Nanobody mutations against a polymerase nucleotidyl transferase domain

The site poses a problem of mixed chemistry. Acidic loops lie alongside a helical surface where exposed leucine and tryptophan sit among basic and acidic side chains. A binder has to cover the nonpolar parts while leaving each charge it approaches with either a partner or access to water. The target is a polymerase nucleotidyl transferase domain-containing protein from the Patescibacteria group, and the binder is a nanobody of 117 residues.

Target sequence: MGKIRTIKIIKKYAEKLKKEKFPFSSVYFFGSRVKGTNHKDSDIDVAVISSKFKNHFGKNSLKLWELRRDIDYRIEPHGFTEKDFANNADPFAYEIRKTGIKVA

Starting nanobody: QVQLQESGGGLVQAGGSLRLSCAASGSISSIRAAGWYRQAPGKQRELVAVIGRVFTDYADSVKGRFTISRDNAKNTVYLQMDSLRPEDTAVYYCNAELRGDPDKEYWGQGTQVTVSS

Structure prediction before any mutation:
Amino acid sequence: MGKIRTIKIIKKYAEKLKKEKFPFSSVYFFGSRVKGTNHKDSDIDVAVISSKFKNHFGKNSLKLWELRRDIDYRIEPHGFTEKDFANNADPFAYEIRKTGIKVA
Amino acid sequence: QVQLQESGGGLVQAGGSLRLSCAASGSISSIRAAGWYRQAPGKQRELVAVIGRVFTDYADSVKGRFTISRDNAKNTVYLQMDSLRPEDTAVYYCNAELRGDPDKEYWGQGTQVTVSS
């Protein structure tokens, strides 16, 4: 049950981002819930790839955090520019691209 | 019932430091995630720092000067504020979400921070 329900939650979050005029090129689901090592209270790890993170990273990262609250409190969002997400020297971005699921 | 108690506010000269604490009581549940907000007179409340399980983030205006941290054994969240500026003058509020209570966020009553030039 975990992956399908989790993907639905993340799709709702992506729609919330659109409604709030927070542009993104992609949204990825990653972490323990993708790997099947999660429990009920595990975070829902989400990567949001957006040009908004080129400037004012802190402001935009905190906005992602605030926008999760009326969707699911377990969402833990991580912001990336497209350049930073594509960077093969970043092991975090590399892991997300290799093991994550693109949901938007 | 759950209560958040802030402490550590006060008056400090510009360039000085303060450490705010936010302790959760009245529940056996641990803090899942927390944040510090601030509100200066005549301004909207703004989120300045957040801490989750593996991740912290800061408003651009405080990044490099403020550090959020937590002590899970004490169910307490801290905000270390260094290199304080008069613009940091505000009431600071702690906000937290607890494990096992997914639909509730809790707020403290606020603690005043005043930075004199």

All structures and binding effects here are inferred by computation, and none has been measured. Numbering runs sequentially along each chain, without an antibody numbering scheme. Mutations are always in the binder, and each variant is built on and compared with the reference, the best design up to that point.

1. The binder with V54R and D57V is predicted to outbind the reference, here the starting design, by a wide margin. In CDR2, Val54 only grazes the target's Glu76, whereas Arg54 forms a salt bridge with the target's Asp45 and hydrogen-bonds through its backbone to Glu76. Val57 gives up the aspartate's hydrogen bond to the target's Ser61 but packs against Gly58, Ser61 and Leu62 on that helix. Adding a cation near acids and removing a charge beside a leucine could each help, and their shares cannot be separated. Both mutations are carried forward.

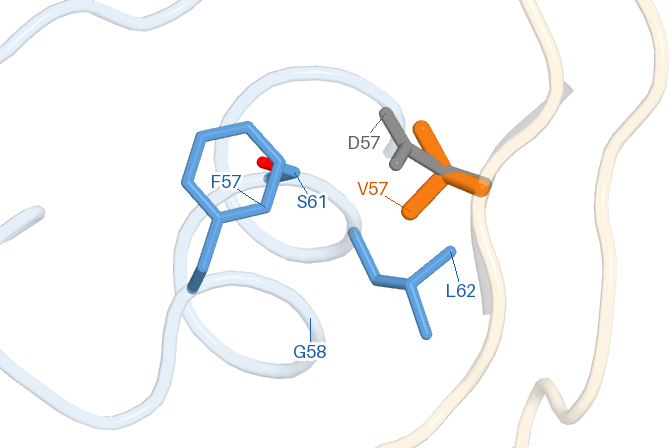
D57V near the target's Phe57, Gly58, Ser61 and Leu62, with the old side chain in gray, the new one in orange and target residues in blue. Each close-up shows one of several predicted models, with close polar atoms joined by dashes; the description keeps to bonds found in a majority of the models.

2. With F55A and D103P in place, the binder is now predicted to bind the target more readily. Ala55 in CDR2 loses the phenylalanine's packing on the target's Trp65, yet still touches Glu76 and keeps its backbone hydrogen bond to it. In CDR3, Pro103 rests against the target's Tyr73, which Asp103 hardly reaches. A salt bridge from the binder's Glu97 to the target's Arg69, lost in the previous step, returns. This variant becomes the reference.

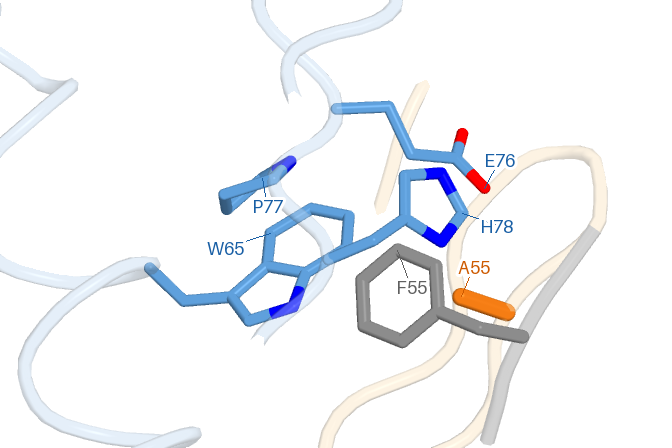
F55A with the target's Trp65, Glu76, Pro77 and His78.

3. The P103D variant, modelled in complex with the target, seems no different as a binder. The reversion gives up most of the contact with the target's Tyr73, while the binder's Arg99 gains a salt bridge to the target's Asp43. Since the proline is dispensable here, F55A probably supplied the previous gain, although the contacts do not show why. The reference keeps Pro103.

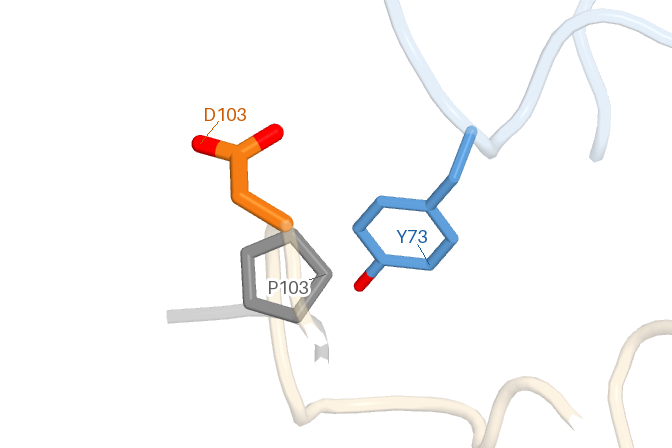
P103D beside the target's Tyr73.

4. The binder with G52L and G100E is predicted to underperform the reference. Leu52 in CDR2 packs against the target's Trp65 and Glu76, which glycine only brushes. However, Glu100 in CDR3 loses the glycine's backbone hydrogen bond to the target's Tyr73, and the framework's Tyr37 loses its bond to the target's Arg69. The added bulk may shift the binder on the helix, but either mutation could be responsible. Neither is kept.

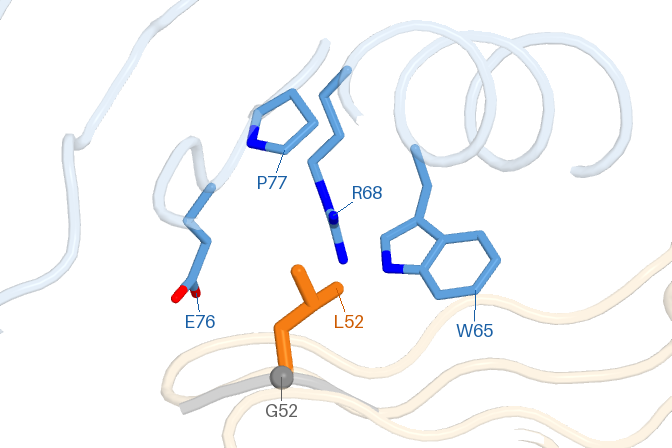
G52L among the target's Trp65, Arg68, Glu76 and Pro77.

5. Given R54S and Y58W, the binder is expected to bind the target less readily. Ser54 keeps the backbone hydrogen bond to the target's Glu76 and adds one from its side chain, but loses the arginine's packing on His78. The binder's residue 58 stays at the fringe of the target's Gly58 and Leu62 with either ring. Losing a long cation in an acidic region is the likelier cause, and the reference stands.

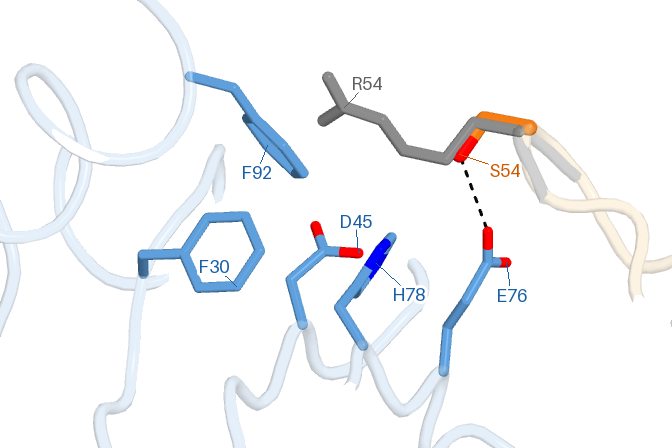
R54S with the target's Phe30, Asp45, Glu76, His78 and Phe92.

6. In the modelled complex, the G100D and P103H variant appears to bind about as well as the reference. These CDR3 mutations remove the backbone hydrogen bond from position 100 to the target's Tyr73 and most of the packing from position 103. The binder's Arg99 again picks up the target's Asp43, perhaps in compensation. This loop tip seems tolerant, which shifts suspicion in variant 4 toward Leu52. The mutations are not retained.

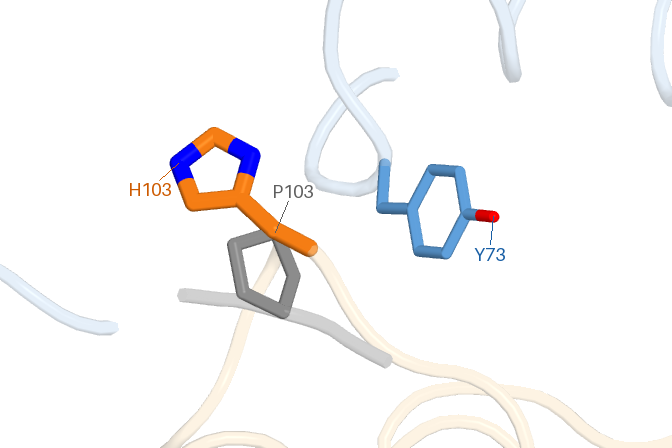
P103H beside the target's Tyr73.

7. The binder with Y58F and R99K is predicted to match the reference. Phe58 in CDR2 skims the target's Gly58 and Leu62 as tyrosine does, and Lys99 in CDR3 is as marginal to the target's Asp41 as arginine is. Conservative changes at the rim leave the contacts much as they were, and the reference is unchanged.

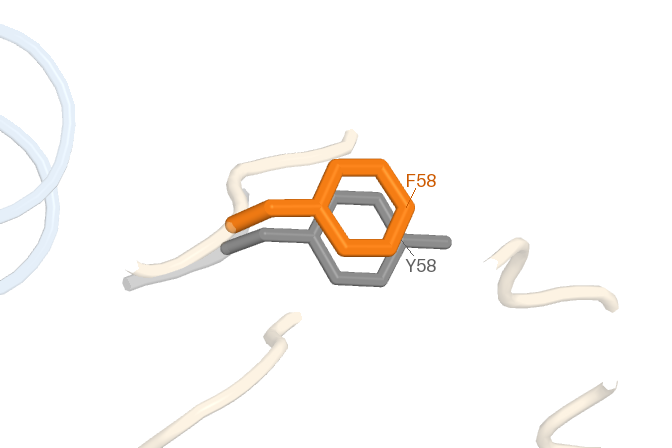
Y58F, with no target residue close enough to be drawn.

8. With R32K and G52F, predicted binding falls sharply. In CDR1, Lys32 preserves the arginine's hydrogen bond to the target's Asp41 backbone, its salt bridge to Asp43 and its packing on Arg74, but loses Tyr73. Phe52 presses against the target's Trp65, Glu76 and Pro77, while the binder's Tyr37 and Ala55 lose their hydrogen bonds to the target's Arg69 and Glu76, respectively. The ring may displace its neighbors, though the lysine could also contribute. Both are discarded.

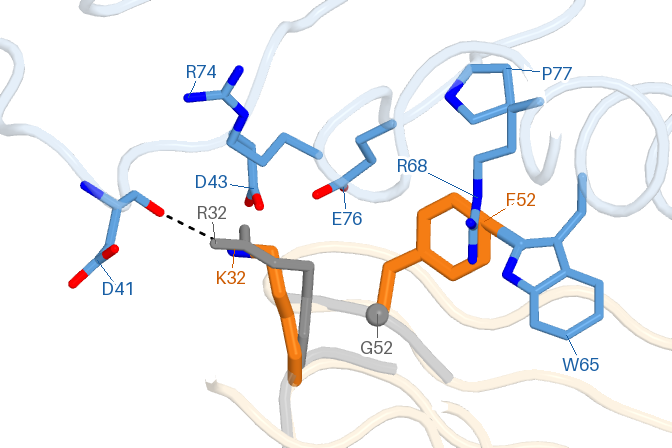
R32K and G52F with the target's Asp41, Asp43, Trp65, Arg68, Arg74, Glu76 and Pro77.

9. The R32F and V50N variant is, as modelled, a much weaker binder. Phe32 still lies against the target's Tyr73 and Arg74 but cannot make the polar bonds to Asp41 and Asp43. Asn50 in CDR2 keeps the valine's contact with the target's Trp65 and loses Leu62. The binder's Arg53 also lets go of the target's Asp45, and Arg54 of His78. Both the acidic loop and the nonpolar patch appear less well served, and the variant is dropped.

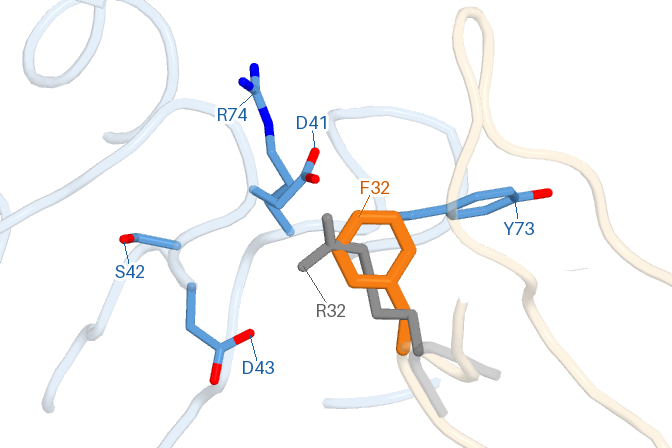
R32F with the target's Asp41, Ser42, Asp43, Tyr73 and Arg74.

10. The binder with R32E and R99N is predicted to fall far short of the reference. Glu32 loses the salt bridge to the target's Asp43 and puts a negative charge close to Asp41, a likely source of repulsion. Asn99 gains a hydrogen bond to that same Asp41, but the binder's Arg53 and Arg54 again lose the target's Asp45 and His78. Neither mutation is carried forward.

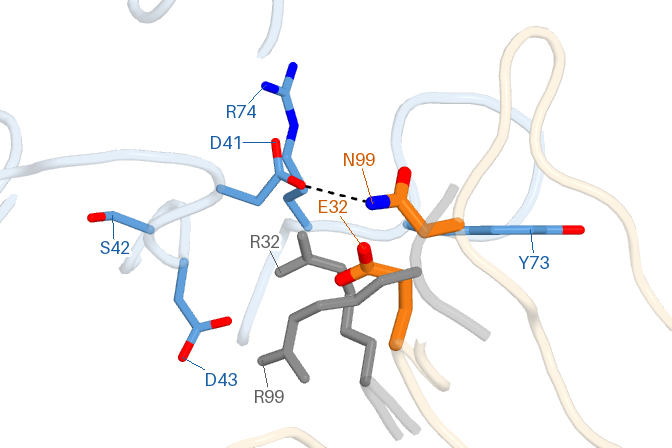
R32E and R99N with the target's Asp41, Ser42, Asp43, Tyr73 and Arg74.

11. Carrying V50S and R53I, the binder is expected to bind far less readily. The complex cannot be placed with confidence, so the new contacts are unknown. In the reference, Val50 covers the target's Leu62 and Trp65, while Arg53 forms salt bridges with the target's Asp43 and Asp45 and a backbone hydrogen bond with Glu76. Removing nonpolar cover and charge pairing together plausibly leaves CDR2 with little grip. The reference stays.

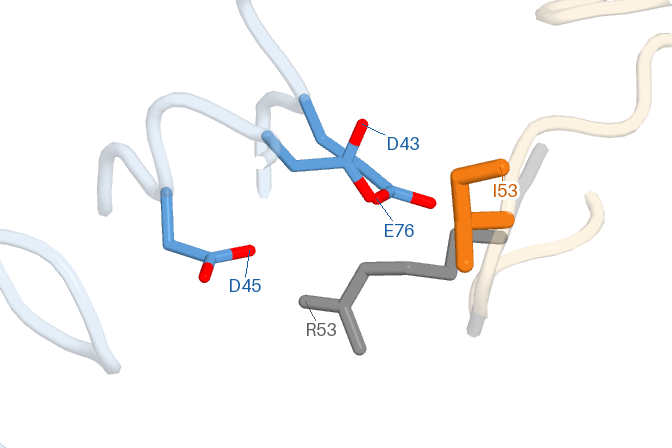
R53I with the target's Asp43, Asp45 and Glu76.

12. The R32S variant, modelled with the target, is seemingly a weaker binder. Serine makes no lasting contact where arginine engages the target's Asp41, Asp43, Tyr73 and Arg74. The binder's Arg53 also loses its salt bridges to the target's Asp43 and Asp45, and Arg54 leaves His78. This single mutation isolates the value of Arg32 and suggests that it helps seat CDR2 as well. The arginine is retained.

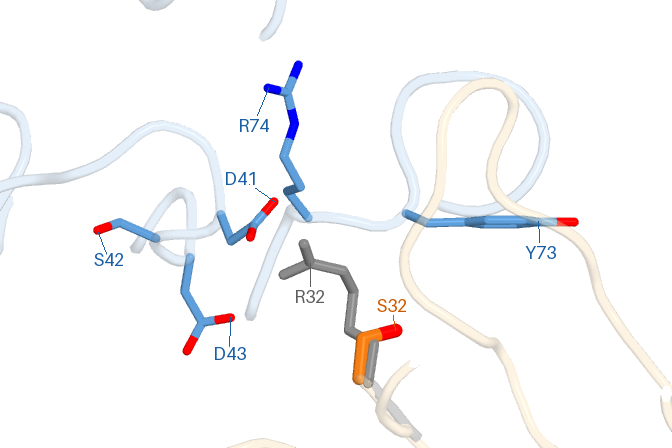
R32S with the target's Asp41, Ser42, Asp43, Tyr73 and Arg74.

13. The binder with G52Q and G100N is predicted to be on a par with the reference. Gln52 packs on the target's Trp65 and Glu76 and hydrogen-bonds to Trp65 and the Ile75 backbone, while Asn100 loses the backbone bond to the target's Tyr73. Position 52 can therefore accept a side chain, perhaps because this one is flexible and finds polar partners. With no net gain, neither mutation is adopted.

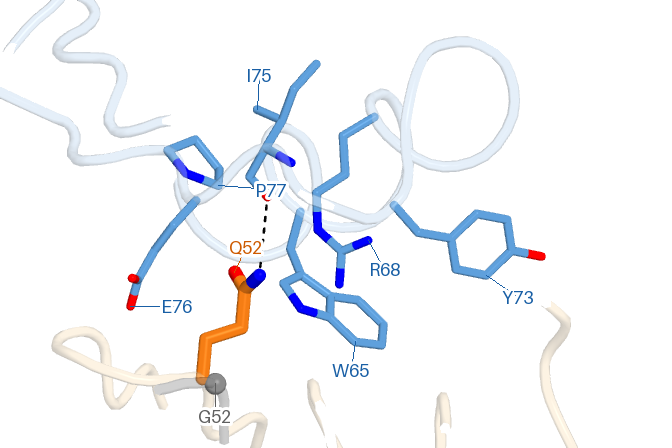
G52Q among the target's Trp65, Arg68, Tyr73, Ile75, Glu76 and Pro77.

14. With G52R and R54Y, the binder is now predicted to bind less readily. Arg52 packs on the target's Trp65, forms a salt bridge with Glu76 and hydrogen-bonds to the Pro77 backbone. Tyr54, however, loses the arginine's hold on the target's Glu76 and His78, and the binder's Arg53 releases Asp43, Asp45 and Glu76 on the target. The new bonds apparently fail to repay that disruption, and the variant is set aside.

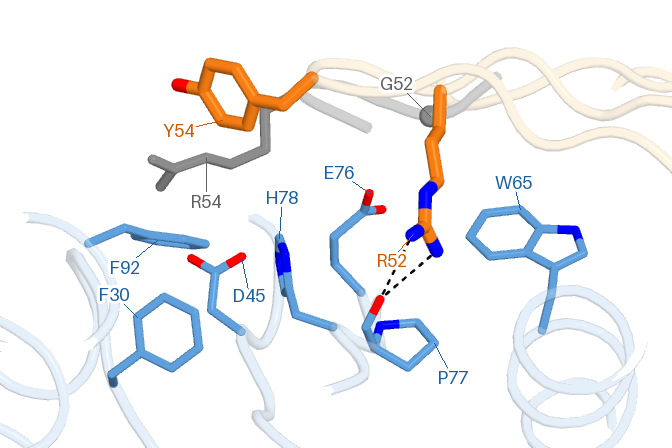
G52R and R54Y with the target's Phe30, Asp45, Trp65, Glu76, Pro77, His78 and Phe92.

15. The E97V variant is seemingly a stronger binder in the modelled complex. This CDR3 mutation trades salt bridges with the target's Arg68 and Arg69 for packing on Tyr73, and the binder's Asn95 loses its hydrogen bond to the target's Arg69. A glutamate must shed water to enter an interface, so its salt bridges may yield little, whereas valine covers an aromatic ring without that cost. This variant becomes the reference.

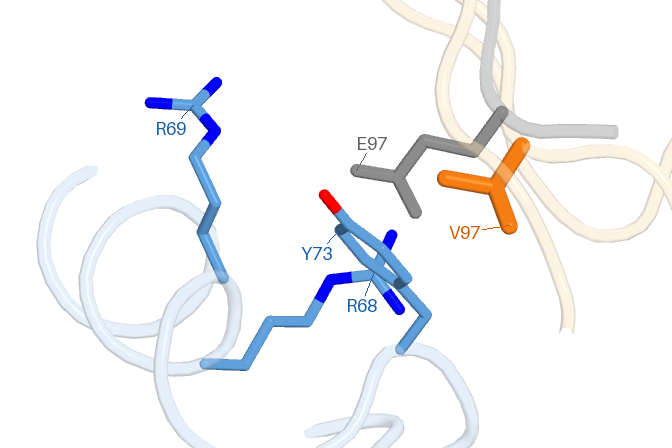
E97V with the target's Arg68, Arg69 and Tyr73.

16. The binder with R32Y and R54Y is predicted to underperform the new reference badly. Tyr32 keeps the hydrogen bond to the target's Asp41 backbone and the packing on Arg74, but meets Asp43 without a salt bridge. Tyr54 retains the backbone bond to the target's Glu76 and rests on Asp45 and His78 instead of Phe92. Both rings make contact, so the loss of positive charge near the target's acids is a plausible cause. Both arginines stay.

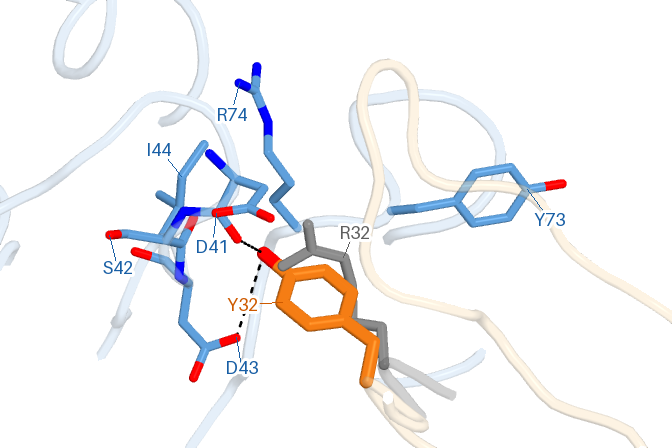
R32Y with the target's Asp41, Ser42, Asp43, Ile44, Tyr73 and Arg74.

17. After R32T and G52T, the binder is expected to bind much less readily. Thr32 has no stable contact with the target. Thr52 packs on the target's Trp65 and hydrogen-bonds to Glu76, but the binder's Arg53 and Arg54 lose their backbone bonds to that glutamate, and the salt bridge with the target's Asp45 passes from Arg53 to Arg54. Thr52 may add to the cost of losing Arg32, and neither mutation is kept.

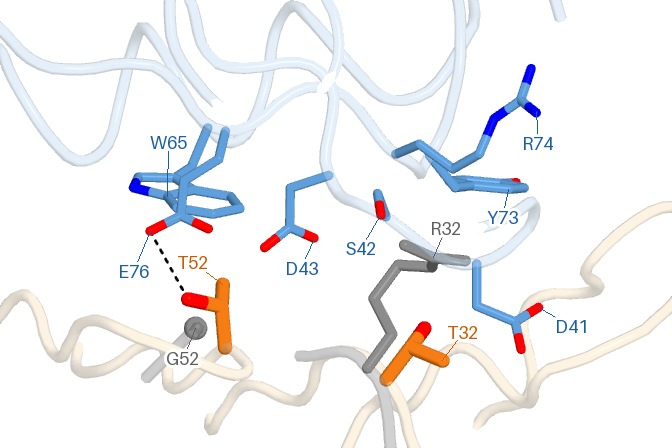
R32T and G52T with the target's Asp41, Ser42, Asp43, Trp65, Tyr73, Arg74 and Glu76.

The best design is variant 15, which carries V54R, F55A, D57V, E97V and D103P. Its interface is modelled with confidence, and it is predicted to bind far better than the starting nanobody.

Final nanobody: QVQLQESGGGLVQAGGSLRLSCAASGSISSIRAAGWYRQAPGKQRELVAVIGRRATVYADSVKGRFTISRDNAKNTVYLQMDSLRPEDTAVYYCNAVLRGDPPKEYWGQGTQVTVSS

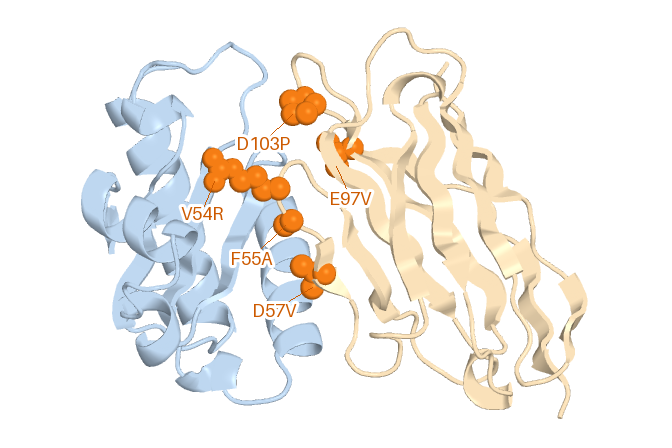
The whole final complex, with the target in pale blue, the binder in pale orange and side chains that differ from the start as orange spheres.

The predictions favor a binder that meets the target's acidic region around Asp41, Asp43, Asp45 and Glu76 with arginines. The evidence is most direct for the binder's Arg32, while support for Arg53 and Arg54 comes from paired mutations. A small residue at binder position 55 is enough to keep the backbone bond to the target's Glu76.

Elsewhere they favor compact nonpolar side chains: the binder's Val50 and Val57, alongside framework Leu47, over the target's Leu62 and Trp65 patch, and Val97 against the target's Tyr73. The binder's Tyr37, Asp60 and Glu105 supply further polar contacts but remain untested. Binder positions 58, 99, 100 and 103 appear to tolerate some substitutions.

The changes to avoid, on these predictions, are replacing the arginines, placing an acid near the target's Asp41, and probably making position 50 polar or putting a bulky hydrophobic group at position 52. A new hydrogen bond or salt bridge is no assurance of better predicted binding, especially when neighboring residues lose their contacts in the process.